Fitting an antibody to the core-binding domain of XerS

How do you grip a surface that is greasy, polar and positively charged all at once? This site on the core-binding domain of XerS, a tyrosine recombinase from Lactococcus lactis subsp. cremoris, sets leucines among amides, hydroxyls, lysines and arginines. A binder has to cover the hydrocarbon without stranding the polar groups it cuts off from water.

The target sequence: VMPPYVLEYYQSKLTIPYSLNTLYEYLKEYERFFSWLVDSGVADVDKITDVSLSVLENLTKRDLESFILYLRERPRLNTHSTRYGVSQTTINRTLSALSSLYKYLT

The starting antibody Fv: VH: QITLKESGPTLVKPTQTLTLTCTVSGFDVAVYNENWIRQPPGKALEWLGVIYIFDLTDYNAAFMSRLTITKDNSKNQVVLTMNNMDPVDTATYYCARDGDDPGGAYFAYWGQGTLVTVSS VL: DIQMTQSPSSLSASVGDRVTITCKASQDIDNDLAWYQQKPGKAPKLLIYDASSRATGVPDRFSGSGYGTDFTFTISSLQPEDIATYFCQQYDALPLTFGQGTKLEIK

Folding the sequences together gives this model.
Amino acid sequence: VMPPYVLEYYQSKLTIPYSLNTLYEYLKEYERFFSWLVDSGVADVDKITDVSLSVLENLTKRDLESFILYLRERPRLNTHSTRYGVSQTTINRTLSALSSLYKYLT
Amino acid sequence: QITLKESGPTLVKPTQTLTLTCTVSGFDVAVYNENWIRQPPGKALEWLGVIYIFDLTDYNAAFMSRLTITKDNSKNQVVLTMNNMDPVDTATYYCARDGDDPGGAYFAYWGQGTLVTVSS
Amino acid sequence: DIQMTQSPSSLSASVGDRVTITCKASQDIDNDLAWYQQKPGKAPKLLIYDASSRATGVPDRFSGSGYGTDFTFTISSLQPEDIATYFCQQYDALPLTFGQGTKLEIK
């Protein structure tokens, strides 16, 4: 349930079996990122599938800083941890996933 | 072969601004995170900050008012600027890159380090 | 900030001994922990990441374990070239923080 160009990106990366776990983790990061684009109003649409390429092209460094701040304030997923916000490992993985997607789209 | 090398002055006077340059080879600085870490003589390592892809940065709150990290992608360099140096800032300064796997903020590649002495 | 407390601060052992160093985090860090070796005048060298994974080229005698707050680093059979300071690093939260180190000497 992602924008068409993310599906195209995903299919383009299915050429190496080793990357399947990494690619799966990247899809989780993309779901979180696109949800934030919609929920924050940076993307003026109702559903993540409707986020156009022009939204990604027009993102500013400040928009990305806001997304990182959002991640740090968010409760952890899939963990027994009592800590608040995503781990630094998740921050790094999210930025790597975004970089990989942007490289494909450009 | 991946290498990192710190360069800059080894002696700075109190209140002066320190500028250190990390020159890298064997990888593209634009697509990896670069960190600055220091080690005061005989003490534990202290993380100063990171510059990510997209030129995003995070700084250790203890230093963030005096610290700026930038990249120059065309020169494959990362630059640390630290204002208002004090004798307690005397340390070996390292630049470091995280590992090849995305995610973990552990440091697989280190520069040799440069000792910076802050003394009048 | 997450504080990393190592034990012991120094250690003397004989070649062939099993050496154990511990690292305790002030809060749960899952398995976001690395171990480093640092020899005098040199940069740190990564030995272990994700608490238990050996970095490329690191001999099998080096191992790590732990999850949450309590972590253990082990050298199964100490070699003369293992004289160094060893320290842990957490990377679960910023600021990234390091243990104070354990200085390992050969008797």

Every structure here is predicted, and every verdict on binding is computed from those models rather than measured. Antibody residues are marked HC (heavy chain) or LC (light chain) and numbered sequentially along each chain; unmarked residues belong to the target. Each mutant is built on, and compared with, the best design so far, called the incumbent.

1. HC Ala105, in CDR-H3, grazes target Gln88 and Asn92. Tighter or looser binding after HC Ala105→Leu? Looser, by prediction. Leucine packs against both residues, but elsewhere LC Asp92 loses its salt bridge to Arg76 and HC Leu56 leaves Leu95. The extra bulk may shift the fit, at a cost that the new contacts do not repay.

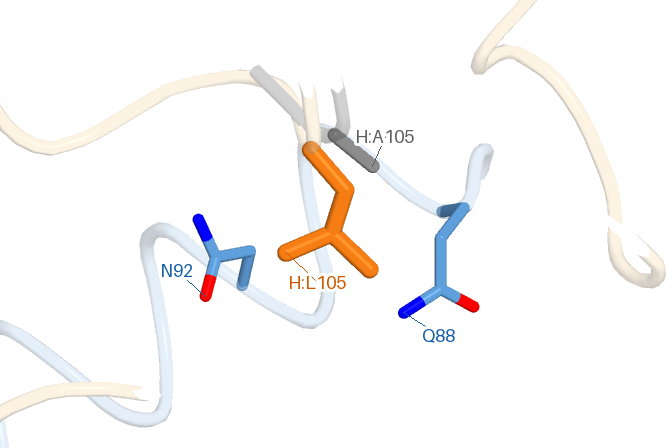
HC Ala105→Leu beside target Gln88 and Asn92, with the old side chain gray, the new one orange and target residues blue. The close-ups each come from a single predicted structure, whose polar contacts are dashed; only those that persist from model to model count as bonds in the text.

2. HC Ile53, in CDR-H2, rests against target Leu95 and Ser99. Does HC Ile53→Val disrupt association? No, association is predicted to improve, and this mutant becomes the incumbent. Valine keeps both partners, so the contacts alone do not explain the gain. Perhaps the same branched shape, one carbon smaller, sits more easily against the helix.

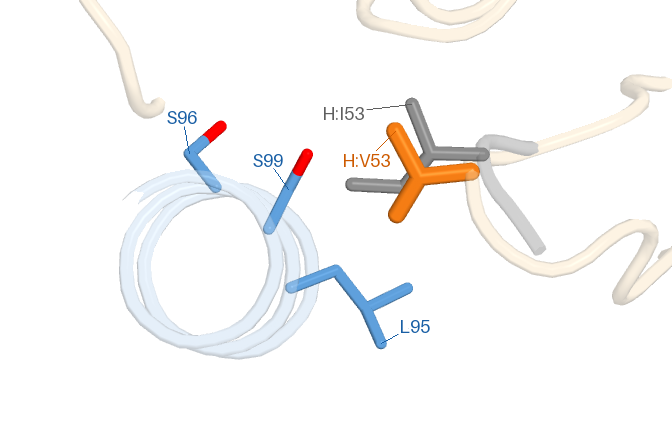
HC Ile53→Val beside target Leu95, Ser96 and Ser99.

3. HC Leu56 lies against target Lys61, Leu64, Glu65 and Leu95, while LC Asp30 has no consistent partner and LC Ala93 brushes Gln88. Do HC Leu56→His, LC Asp30→Leu and LC Ala93→Tyr together reduce affinity? Yes, predicted affinity falls sharply. The antibody cannot be placed reliably, leaving no new contacts to interpret. Losing the well-packed leucine is a plausible cause, but any of the swaps could contribute.

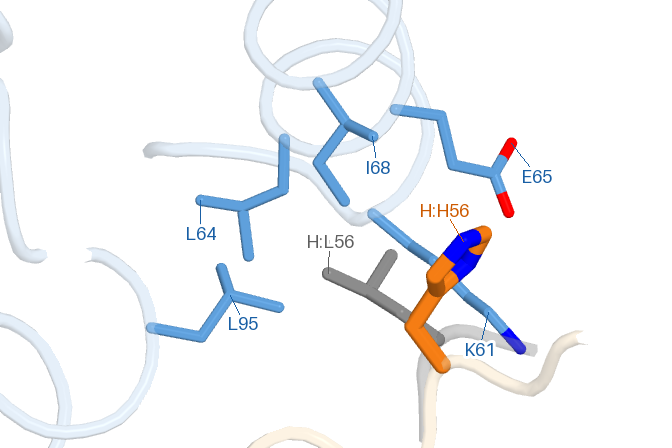
HC Leu56→His among target Lys61, Leu64, Glu65, Ile68 and Leu95.

4. HC Pro102, in CDR-H3, leans on target Tyr26. Say we make HC Pro102→Val: gain, loss or no real change in binding? No real change is predicted, so the incumbent stays. Valine only skims Thr22, Thr89 and Arg93, while the HC Asp101 backbone picks up a hydrogen bond to Tyr26. Small gains and losses seem to cancel.

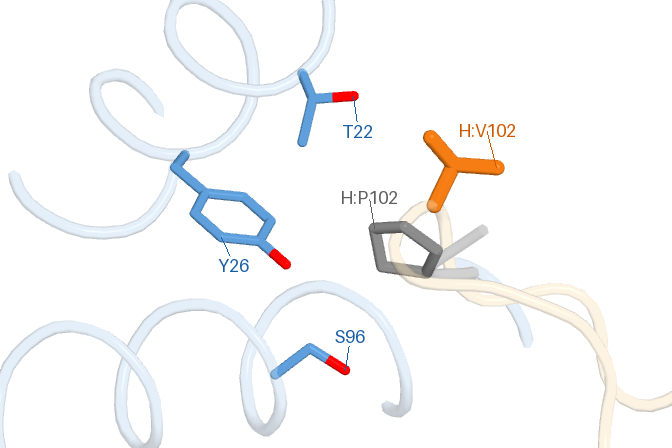
HC Pro102→Val near target Thr22, Tyr26 and Ser96.

5. LC Leu94, in CDR-L3, packs against target Gln88. Tighter or looser after LC Leu94→Asn? Looser, in the model. Asparagine still meets Gln88, but the salt bridge from LC Asp92 to Arg76 goes, as does HC Leu56's contact with Leu64. A polar amide may support this part of the interface less well than leucine's hydrocarbon.

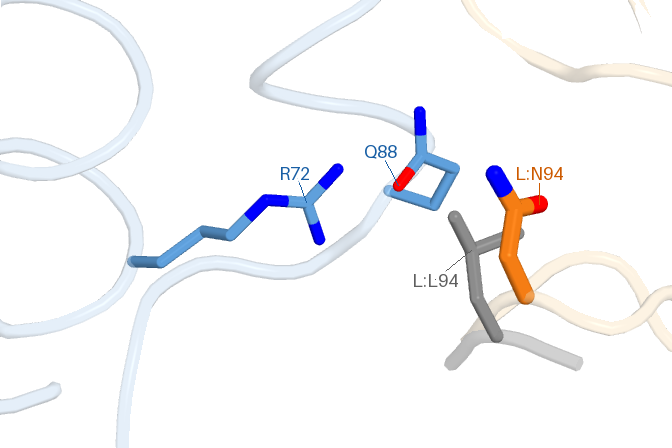
LC Leu94→Asn beside target Arg72 and Gln88.

6. HC Pro102 still rests on target Tyr26. Does HC Pro102→Leu disrupt association? No, modelled association improves slightly, giving a new incumbent. Leucine packs against Thr22 and Glu25 and makes a backbone hydrogen bond to Arg93, while the HC Asp101 backbone bonds to Tyr26. A longer reach than proline or valine may help the loop settle.

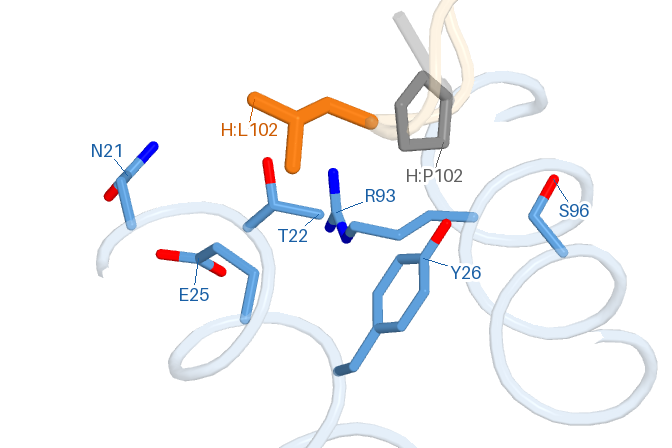
HC Pro102→Leu among target Thr22, Glu25, Tyr26 and Arg93.

7. HC Asn33 and HC Ala105 just reach target Asn92, and LC Gln27 grazes Thr82. Do HC Asn33→Thr, HC Ala105→Asn and LC Gln27→Tyr reduce affinity? Yes, computed affinity drops. Yet all three form hydrogen bonds: threonine to Asn92, asparagine to Gln88, and tyrosine to Thr82 and the Arg83 backbone. Such bonds may not repay the cost of shedding water. Crowding at HC 105 is another suspect, though the swaps are not separated.

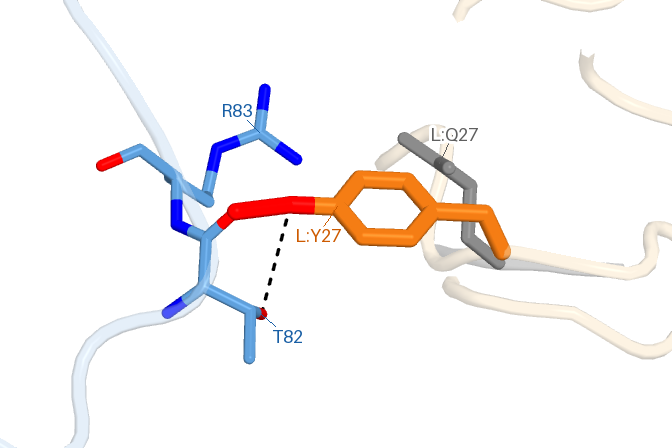
LC Gln27→Tyr beside target Thr82 and Arg83.

8. HC Leu102 contacts target Thr22, Glu25 and Arg93, the HC Gly103 backbone bonds to Asn92, and HC Gly104 brushes Thr89 and Asn92. Say we combine HC Leu102→Pro, HC Gly103→Glu and HC Gly104→Pro: gain, loss or no real change? A predicted loss. Glutamate forms a salt bridge with Arg93, but the prolines make only glancing contact, and the loop's bond to Tyr26 disappears. Two rigid prolines may restrict the loop too much.

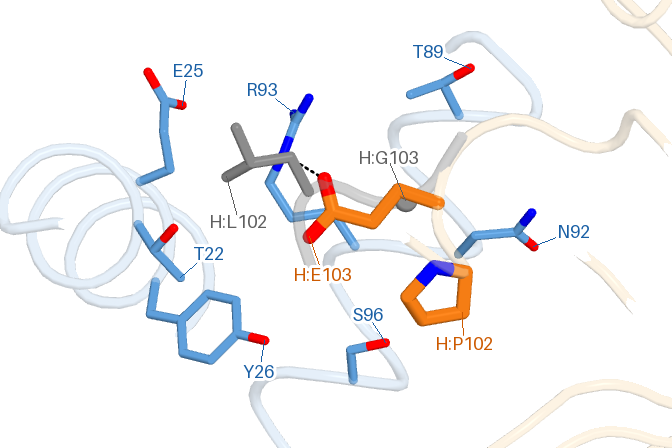
HC Gly103→Glu and HC Leu102→Pro near target Thr22, Glu25, Tyr26, Asn92 and Arg93.

9. HC Gly103 holds target Asn92 through its backbone. Tighter or looser after HC Gly103→Lys? Neither, really, by prediction. Lysine keeps that bond and packs against Asn92 and Ser96, but neighboring backbone bonds to Tyr26 and Arg93 are lost. It looks like an even trade, and glycine stays.

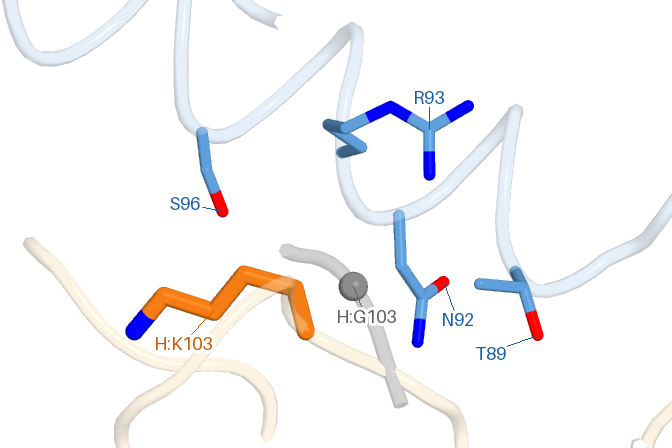
HC Gly103→Lys among target Thr89, Asn92, Arg93 and Ser96.

10. LC Asp32, in CDR-L1, hydrogen-bonds to target Thr89. Does LC Asp32→Asn disrupt association? No, predicted association is essentially unaffected, and the incumbent stands. The neutral amide also bonds to Thr89, suggesting that this contact does not need a negative charge.

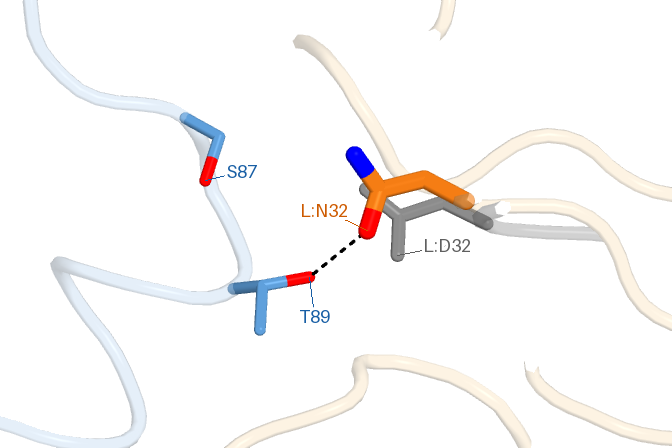
LC Asp32→Asn beside target Ser87 and Thr89.

11. HC Gly103 again starts with just its backbone bond to target Asn92. Does HC Gly103→Glu alone reduce affinity? No, computed affinity seems steady, and the swap is not kept. Glutamate retains the bond and adds a salt bridge to Arg93, while HC Leu102 shifts from Thr22 and Glu25 to Ser96. This points toward the prolines as the trouble in mutant 8.

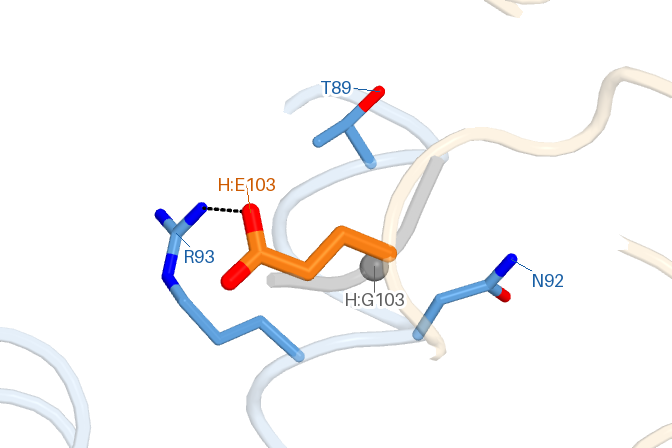
HC Gly103→Glu beside target Thr89, Asn92 and Arg93.

12. HC Val31 grazes target Ser99, HC Val53 sits against Leu95 and Ser99, and HC Leu102 meets Thr22, Glu25 and Arg93. Say we introduce HC Val31→Asp, HC Val53→Ile and HC Leu102→Asp: gain, loss or no real change? No real change is computed, so none is carried forward. HC Asp31 forms a salt bridge with Lys103, HC Ile53 keeps only Ser99, and HC Asp102 keeps only the backbone bond to Arg93. The new bridge may offset the return to the less favored isoleucine.

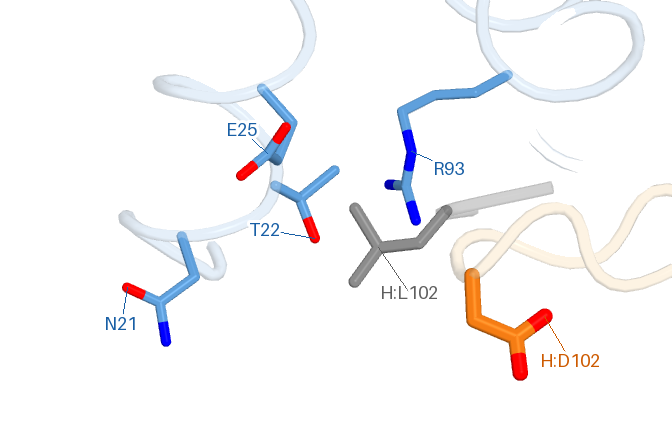
HC Leu102→Asp near target Asn21, Thr22, Glu25 and Arg93.

13. LC Leu94 lies against target Gln88. Tighter or looser after LC Leu94→Asp? Much looser, the prediction says. Aspartate gains a salt bridge to Arg72, but gives up the Gln88 packing, and the backbone-to-backbone bond between LC Asp92 and Gln88 breaks. Together with the asparagine result, this suggests that a nonpolar side chain here helps seat CDR-L3.

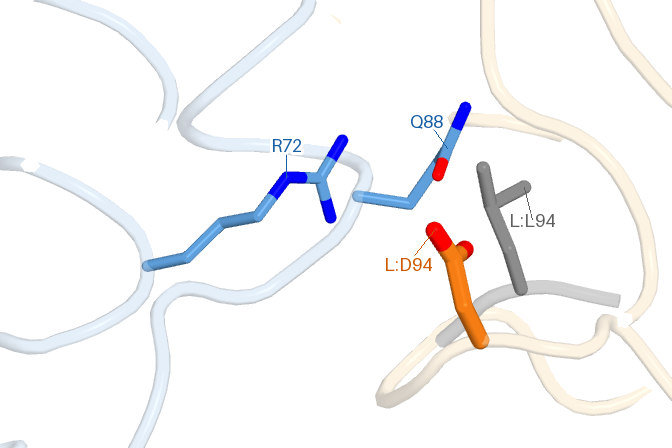
LC Leu94→Asp beside target Arg72 and Gln88.

14. HC Asp101 makes a backbone hydrogen bond to target Tyr26. Does HC Asp101→Ile disrupt association? No, modelled association is about the same, and the incumbent remains. Isoleucine preserves the bond, and since that runs through the backbone, the side chain probably matters little.

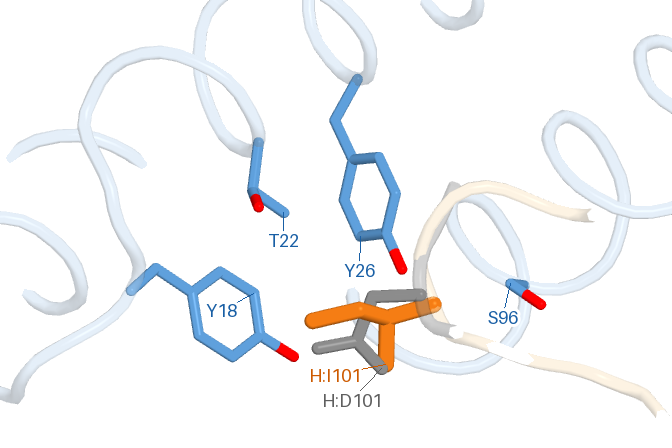
HC Asp101→Ile among target Tyr18, Thr22, Tyr26 and Ser96.

15. HC Val53 packs against target Leu95 and Ser99, HC Ala105 skims Asn92, and LC Gln27 brushes Thr82. Do HC Val53→Ser, HC Ala105→Glu and LC Gln27→Leu reduce affinity? Yes, affinity is expected to decrease. Serine hydrogen-bonds to Ser99 but leaves Leu95, glutamate bonds to Gln88 and presses on Asn92, and leucine meets Arg83. Lost nonpolar packing at HC 53 or added bulk at HC 105 could be responsible.

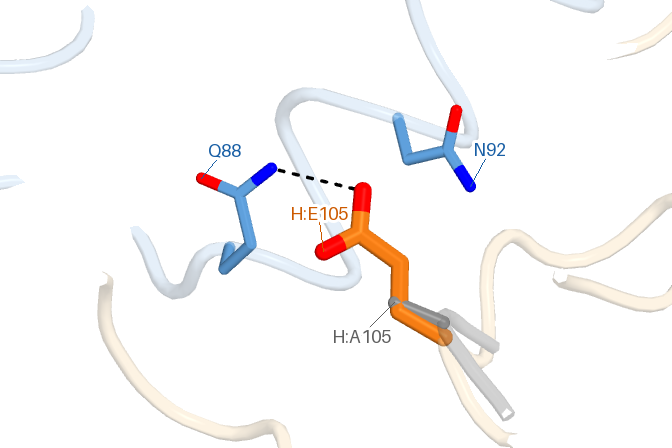
HC Ala105→Glu beside target Gln88 and Asn92.

16. HC Phe54 nestles among target Leu64, Leu98, Ser99 and Tyr102, HC Val31 grazes Ser99, and HC Leu102 contacts Thr22, Glu25 and Arg93. Say we make HC Val31→Gln, HC Phe54→Tyr and HC Leu102→Trp: gain, loss or no real change? A loss, in the model. Glutamine bonds to Lys103 and tryptophan spreads over Asn21, Thr22, Glu25 and Arg93, but tyrosine retains only Leu64. Its hydroxyl may suit this largely nonpolar patch poorly, although that swap is never tested alone.

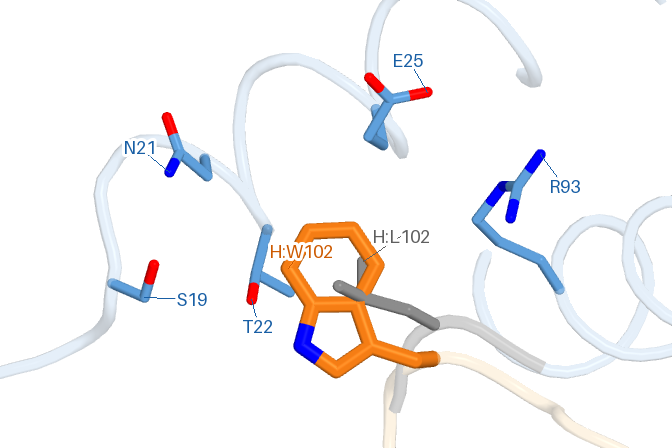
HC Leu102→Trp among target Ser19, Asn21, Thr22, Glu25 and Arg93.

17. HC Leu102 rests on target Thr22 and Glu25, with a backbone bond to Arg93. Tighter or looser after HC Leu102→Asp alone? Neither, really, as computed, so leucine stays. Aspartate only grazes Thr89 and Arg93, while HC Asp98 gains a bond to Asn92. Leucine's packing is apparently worth little, or is easily compensated.

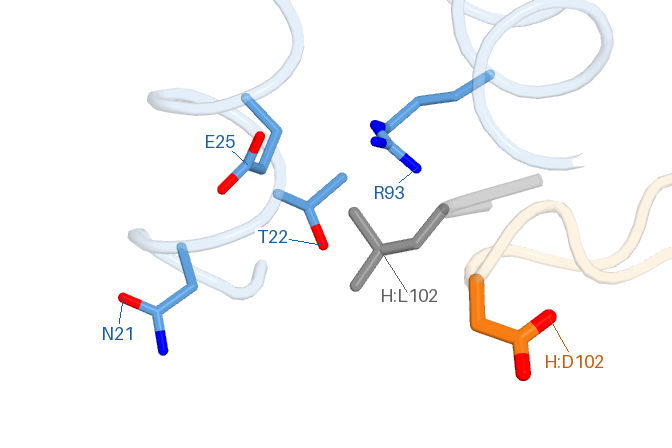
HC Leu102→Asp beside target Asn21, Thr22, Glu25 and Arg93.

18. In CDR-H1, HC Val31 just reaches target Ser99 and HC Asn33 brushes Asn92, while in CDR-H3, HC Leu102 meets Thr22, Glu25 and Arg93. Do HC Val31→Asp, HC Asn33→His and HC Leu102→Val disrupt association? No, predicted association improves slightly, and this mutant becomes the incumbent. Aspartate forms a salt bridge with Lys103, and valine rests on Thr22. Histidine packs against Asn92 and Leu95 and hydrogen-bonds to Ser96 and the Asn92 backbone. Fuller engagement of CDR-H1 plausibly helps, but no single swap can take the credit.

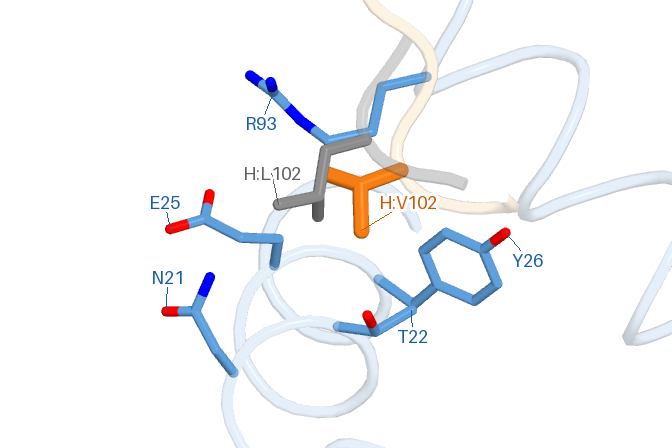
HC Leu102→Val among target Asn21, Thr22, Glu25, Tyr26 and Arg93.

Mutant 18 is the best design overall, with a confidently modelled interface and far better predicted binding than the start. It carries HC Val31→Asp, HC Asn33→His, HC Ile53→Val and HC Pro102→Val, the last by way of leucine.

The final sequence: VH: QITLKESGPTLVKPTQTLTLTCTVSGFDVADYHENWIRQPPGKALEWLGVIYVFDLTDYNAAFMSRLTITKDNSKNQVVLTMNNMDPVDTATYYCARDGDDVGGAYFAYWGQGTLVTVSS VL: DIQMTQSPSSLSASVGDRVTITCKASQDIDNDLAWYQQKPGKAPKLLIYDASSRATGVPDRFSGSGYGTDFTFTISSLQPEDIATYFCQQYDALPLTFGQGTKLEIK

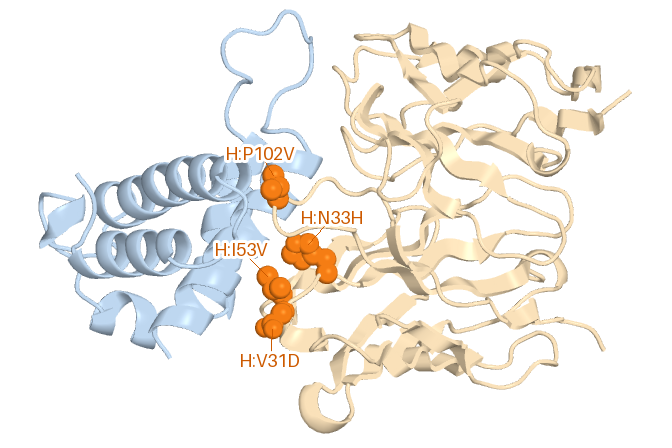
The final complex, with the target pale blue, the binder pale orange and side chains that differ from the start as orange spheres.

So what does this target want? The predictions favor a nonpolar CDR-H2 over the patch around target Leu64, Leu95 and Leu98: compact valine at HC 53, with HC Tyr52, HC Phe54 and HC Leu56 retained. They also favor leucine at LC 94 against Gln88, and small alanine at HC 105.

Around that core, the best model pairs acids with the target's bases: HC Asp31 with Lys103, HC Asp58 with Arg72, and LC Asp92 with Arg76. HC His33 supplies a ring that both packs and hydrogen-bonds, though it and HC Asp31 are supported only as part of a combination. HC 101 to 103 tolerate quite different side chains one at a time, and either aspartate or asparagine at LC 32 serves Thr89.

The predictions argue against small polar or acidic residues at LC 94 and extra bulk at HC 105. Less certainly, they disfavor more polar replacements in the CDR-H2 core and a pair of prolines in CDR-H3. Even on this basic surface, a new salt bridge is no guarantee of better predicted binding when it displaces existing packing and backbone bonds.